The target is nucleoside 2-deoxyribosyltransferase from Paenibacillus.

Target sequence: MLNVVVLGFAMEPLEGFPDIVWASHDSSTASDLSNREYALIIEKVIMQADAVLVNLDVDALTSTEVVIMHHAYIHKKPIMGVGFREKEPVIEEMVSKRVVDLDAAVVHMRTHYTVISSG

Starting minibinder sequence: SRERRALRRVLRRNRRLLIRSVRLVLSSPDDPASLREIRRNMREIFREIRRDPDAAAAFSRNMGNSAEIVEESGDDDFLIRVVTALYFLWRQLQ

Modelled complex:
Amino acid sequence: MLNVVVLGFAMEPLEGFPDIVWASHDSSTASDLSNREYALIIEKVIMQADAVLVNLDVDALTSTEVVIMHHAYIHKKPIMGVGFREKEPVIEEMVSKRVVDLDAAVVHMRTHYTVISSG
Amino acid sequence: SRERRALRRVLRRNRRLLIRSVRLVLSSPDDPASLREIRRNMREIFREIRRDPDAAAAFSRNMGNSAEIVEESGDDDFLIRVVTALYFLWRQLQ
């Protein structure tokens, strides 16, 4: 089962793909975890992820989203971008694959990132 | 949606079990006693989700068959992935 960190997508479109476990950072300040604990669990989910999926058609990525992308980049996690809106050079460098929409992203990940497990 | 709200309510009622499990994942993921406690907590959460059909539907859409895999296997790495994923689902439902 693929584990994908997702940035810039609402929850509803993702529910069409239940064979993928989606982890979405939110900007909510209401949390039962301390800031340190939240930062640590974000690092853990990035390290467990098979890929990061980012919506490049948003007006701006938040600082936390850029930090998540950077953590994924330095740990050699694939970062797939949805959309073709030009981004600043640092963001462009971190995105290793671009696709036109979410459906195309899911097809690509299923084809290239799925490990066929033996029973 | 009604199904998301149902799942949110079940997770809210069990949030202490979920947060405790997350803290164990962060502090002592290799400790057998911690892993046993995590499994007990997650089994309780899964049971509560199954008792509410609307919550179970929302869980299945977001987590697939993760609960069955956790309960049927002794795979501690998968258990930890499910705890982590469920925590982020809990945050998305807020």

All structures and binding changes described here were computed, not measured.

## Round 1: I80 and A85

With I80->F and A85->L, the binder's predicted affinity for the target fell, so the starting design remained the parent. Both original side chains only grazed the target. L85 now rested against target V21, but F80 found no stable contact, so the added bulk bought little new interface.

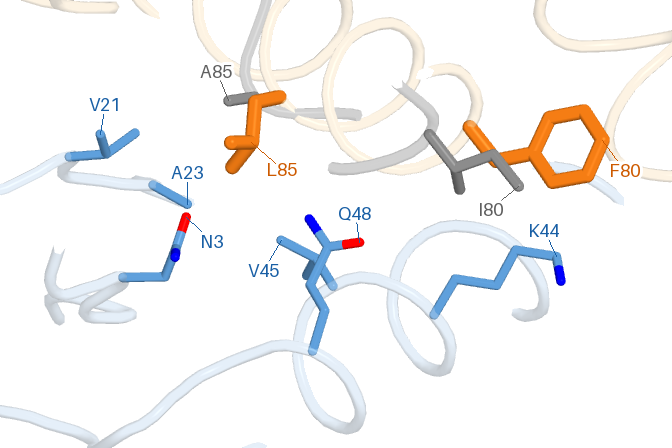
I80->F and A85->L near target V21, K44 and Q48, with old side chains in gray, new ones in orange and target residues in blue. Only one of the repeated predictions is pictured each time, with dashes for its possible hydrogen bonds; a bond that most other predictions lack is treated as absent in the text.

## Round 2: F88 and R91

For F88->I and R91->I, predicted binding was much lower. F88 had filled a hydrophobic patch formed by target A23, Y38, I41, I42 and V45, whereas the smaller I88 reached only A23 and V45. I91 could not reproduce arginine's hydrogen bonds to target S31 and the S28 backbone. Either loss could have contributed.

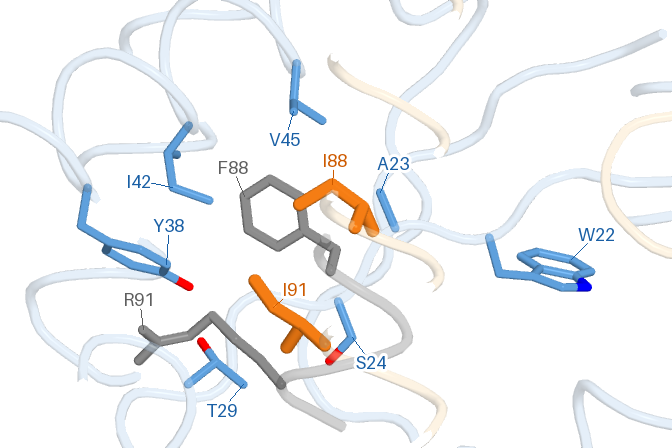
F88->I and R91->I with target A23, T29, Y38, I42 and V45.

## Round 3: R4 and N62

The R4->E, N62->Y variant was predicted to be less able to bind. R4, on the binder's first helix, had formed salt bridges with target E12 and E15, and glutamate replaced these with a like charge near E15. Y62 kept a hydrogen bond to E15 and added contact with target M11, making the charge reversal the likelier cause.

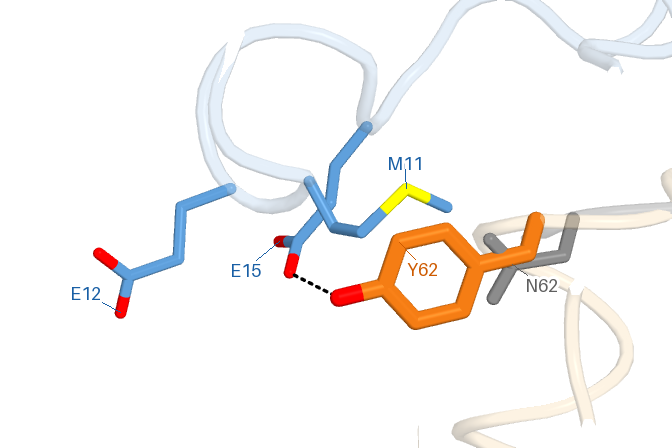
N62->Y with target M11, E12 and E15.

## Round 4: A85 and L93

Upon A85->R and L93->M, the modelled complex formed less readily. R85 hydrogen-bonded to target N3 and lay against V21, while M93 lost leucine's faint contact with target M11. Elsewhere, binder R61 and N62 lost their polar links to target E15, which may have outweighed the new bond.

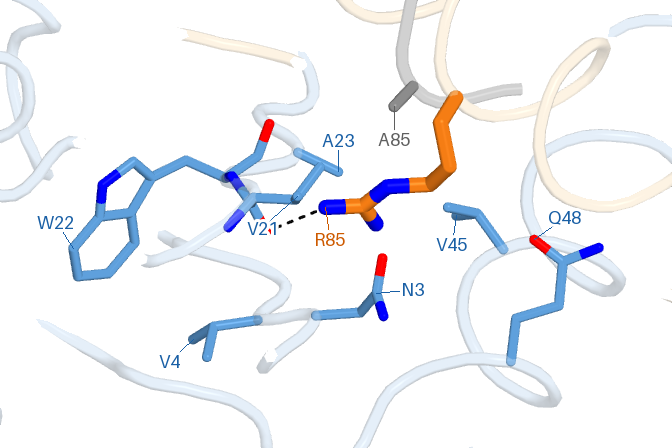
A85->R with target N3, V21 and A23.

## Round 5: M63 and Q92

Introduced into the parent, M63->F and Q92->R boosted predicted binding, and this variant became the new parent. Q92, on the binder's fifth helix, had simply leaned on target M11 and S24. R92 kept those contacts, hydrogen-bonded to S24 and the F9 backbone, and formed a salt bridge with D26. A long, positive hydrogen-bond donor suits such a site. F63, like methionine, only brushed target P18, so R92 probably contributed more.

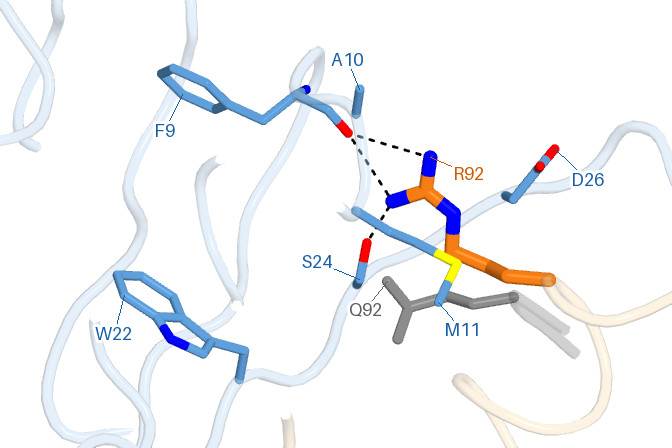
Q92->R with target F9, M11, S24 and D26.

## Round 6: L26 and R92

With L26->P and R92->K, predicted affinity dropped. K92 reproduced arginine's contacts, including the salt bridge. P26 still touched target L40 and I41 but no longer E37, and neighboring binder residues V22 and R23 lost contact with target L33. Proline tends to distort helices, so a disturbed first helix is a plausible explanation.

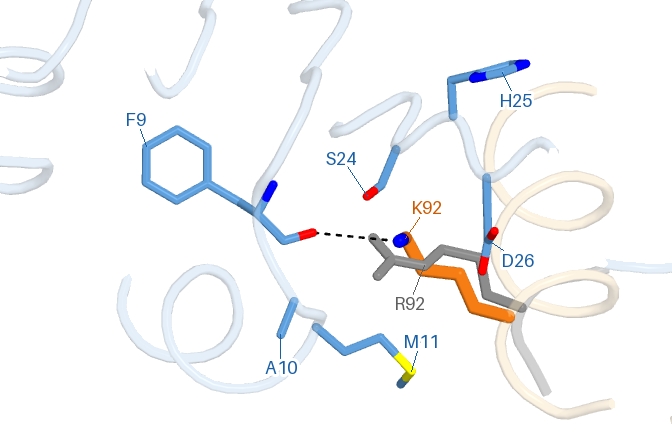
R92->K with target F9, M11, S24 and D26.

## Round 7: L26 and L93

For L26->V and L93->F, computed binding was lower. Like proline, valine met target L40 and I41 but fell short of E37, while F93 lay against target M11 as leucine had. Taken with round 6, this suggested that position 26 benefits from leucine's reach.

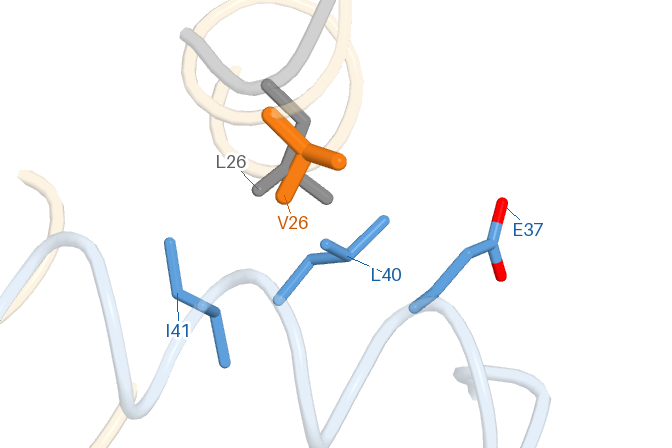
L26->V with target E37, L40 and I41.

## Round 8: R61 and Y87

The R61->H, Y87->H variant was predicted to bind far less well. H61, on the binder's third helix, still touched target E15, but this shorter, mostly neutral side chain made no salt bridge. H87 stayed against target L33 and Y38 while losing tyrosine's hydrogen bond to D32. Both positions gave up a polar interaction, and their effects could not be separated.

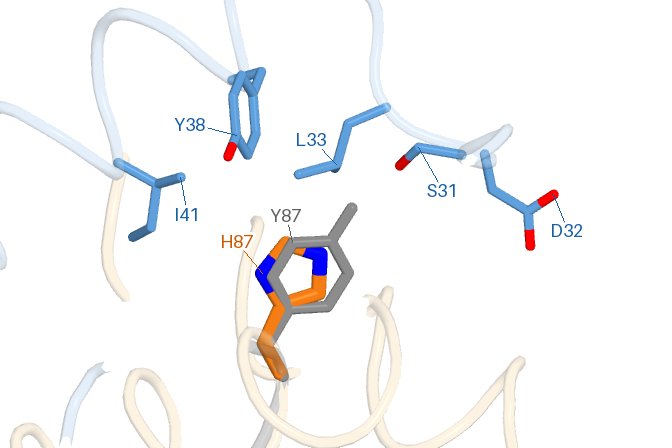
Y87->H with target D32, L33 and Y38.

## Round 9: G64 and R92

Upon G64->P and R92->W, the complex was predicted to form much less readily. G64, in a binder loop, had made a backbone hydrogen bond with target P18, which vanished with proline, a residue lacking an amide hydrogen. W92 lay across target A10, M11, L14 and S24 but gave up arginine's polar bonds. Binder R61 also lost its salt bridge to target E15.

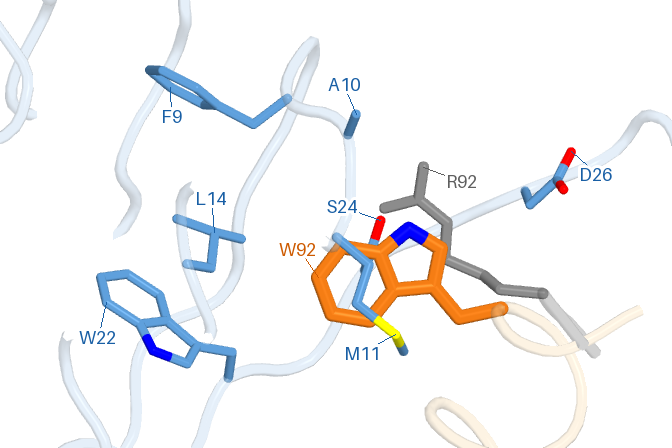
R92->W with target A10, M11, L14, S24 and D26.

## Round 10: V22 and S60

Swapped into the parent, V22->L and S60->R left predicted binding about the same and were not kept. L22 held valine's contact with target I41 but lost L33, which binder I19 picked up. R60, like serine, hardly reached target P18. Both positions appeared to tolerate these substitutions.

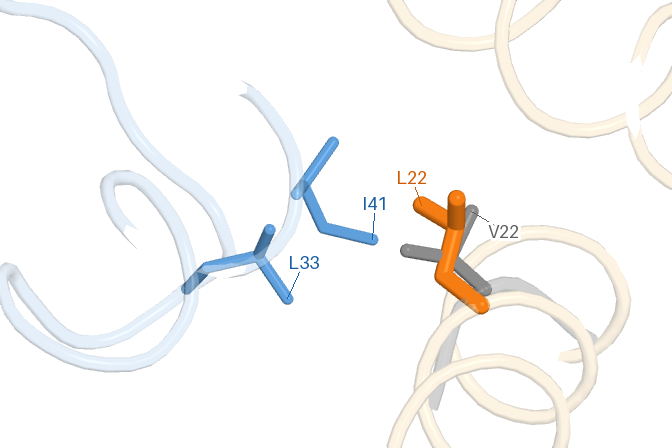
V22->L with target L33 and I41.

## Round 11: R91 and R92

With R91->K and R92->F, modelled affinity declined. K91 kept a hydrogen bond to the target's T29 backbone but lost the one to S31. F92 settled on the same surface as tryptophan had, again without bonds to target F9, S24 or D26. Greasy contact at position 92 seemed a poor substitute for that polar network.

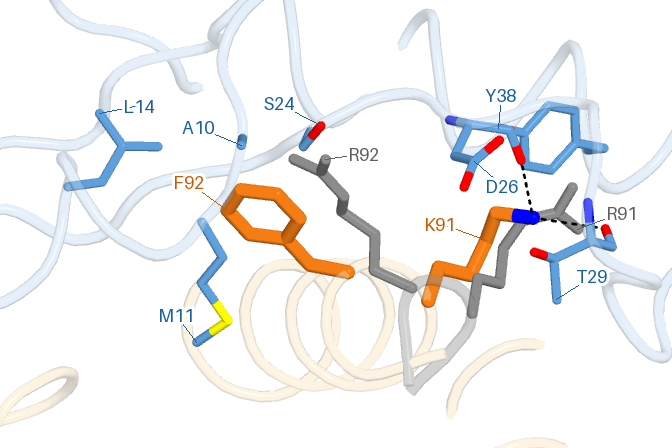
R91->K and R92->F with target M11, S24, D26, T29 and Y38.

## Round 12: Y87 and R91

For Y87->L and R91->H, predicted binding was roughly steady, and the parent was retained. L87 touched target L33 and I41, and H91 touched S31 and Y38, but neither preserved the earlier hydrogen bonds. Those bonds therefore looked dispensable in this combination, which pointed to R61->H, or histidine's poorer hydrophobic fit at 87, as the trouble in round 8.

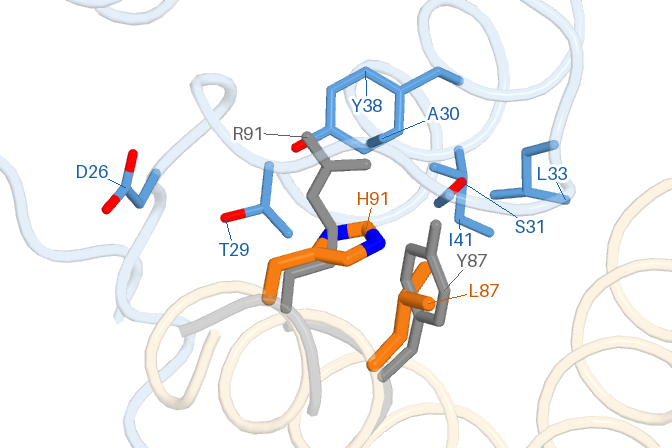
Y87->L and R91->H with target S31, L33, Y38 and I41.

## Round 13: R61 and R91

The R61->N, R91->E variant was expected to be less able to bind. N61 touched target E15 without a salt bridge, as histidine had. E91 lost arginine's hydrogen bonds and its contact with target Y38, touching only A30. Removing positive charge probably hurt on this acidic surface.

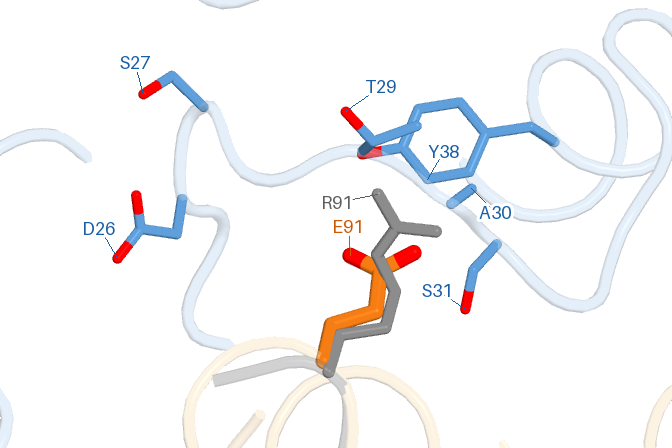
R91->E with target T29, A30, S31 and Y38.

## Round 14: R81 and T84

Upon R81->F and T84->L, the modelled complex formed more readily, and both mutations passed into the new parent. R81 had made a salt bridge with target D50 and a hydrogen bond to the Q48 backbone. F81 instead nestled between the target's strands (N3, V4, V5, V21, A23) and V45, Q48 and A49. L84 kept threonine's contacts with target I41 and V45 and added K44. Burying this largely nonpolar surface was apparently worth more than the lost polar bonds.

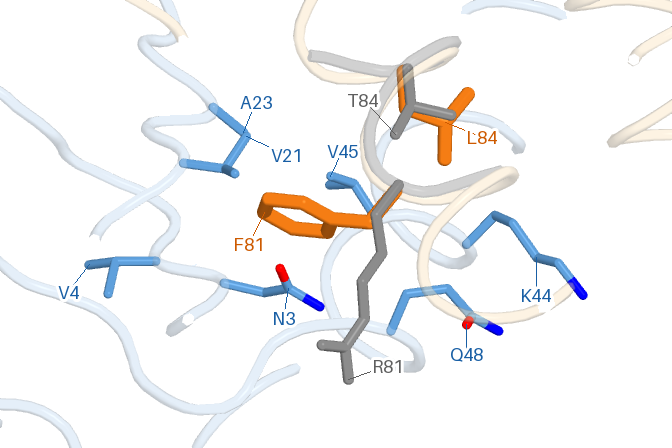
R81->F and T84->L with target N3, V4, V21, A23, K44, V45 and Q48.

## Round 15: F81 and R92

Applied to the parent, F81->R and R92->Q sharply impaired predicted binding. Both restored starting residues. R81 regained its salt bridge to target D50 but left the hydrophobic pocket. Q92 hydrogen-bonded to target S24 but lacked the F9 bond and the D26 salt bridge. L84 and F63 were still present, suggesting that F81, R92 or both carried much of the earlier gains.

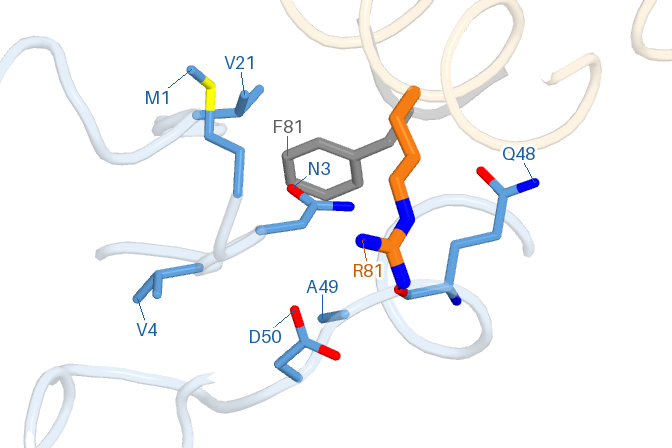
F81->R with target N3, V21, Q48 and D50.

## Round 16: N62 and D77

With N62->L and D77->G, predicted affinity rose, and both mutations were kept. N62 had by now lost its hydrogen bond to target E15 and only skimmed the surface, whereas L62 sat against target L14 and E15. G77, like aspartate, scarcely touched target Q48. The new packing may explain the gain, although removing a negative charge could also have helped.

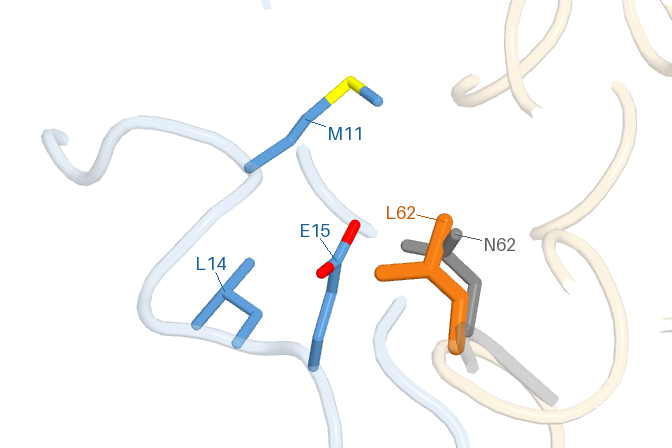
N62->L with target M11, L14 and E15.

## The final design

The best design came from round 16 and carried N62->L, M63->F, D77->G, R81->F, T84->L and Q92->R. It was predicted to bind far better than the start, with a confidently modelled interface.

Final sequence: SRERRALRRVLRRNRRLLIRSVRLVLSSPDDPASLREIRRNMREIFREIRRDPDAAAAFSRLFGNSAEIVEESGDDGFLIFVVLALYFLWRRLQ

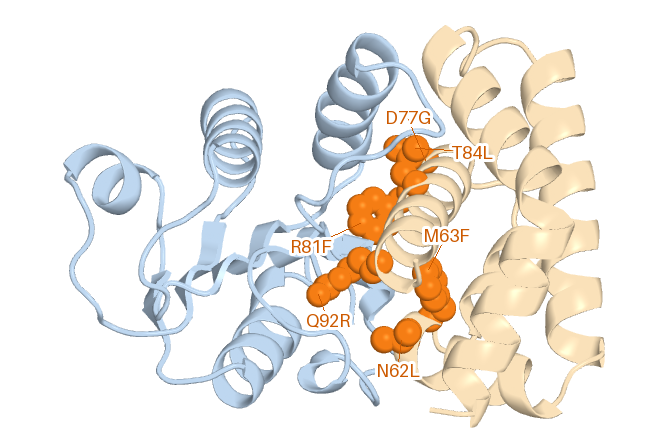
The final complex, with the target in pale blue, the binder in pale orange and side chains that differ from the start as orange spheres.

## What this target wants

Mutations came in pairs, so single-residue preferences remain inferences. The predictions favor a hydrophobic face on the binder's fifth helix, with phenylalanines at 81 and 88 and leucine at 84 covering target V5, V21, A23, I41 and V45. Leucine is also favored at binder position 26, against target E37, L40 and I41, and at 62, against target L14.

Around this core, the predictions favor long, positive side chains: binder R4 and R61 for target E12 and E15, and R92 for the target's F9 backbone, S24 and nearby D26. Binder positions 22, 60, 87 and 91 allowed some variation.

The predictions argue against acidic residues at binder positions 4 and 91, prolines at 26 and 64, smaller side chains at 26 and 88, aromatics at 92 and loss of charge at 61. They also favor filling the pocket at 81 over keeping a salt bridge at its rim.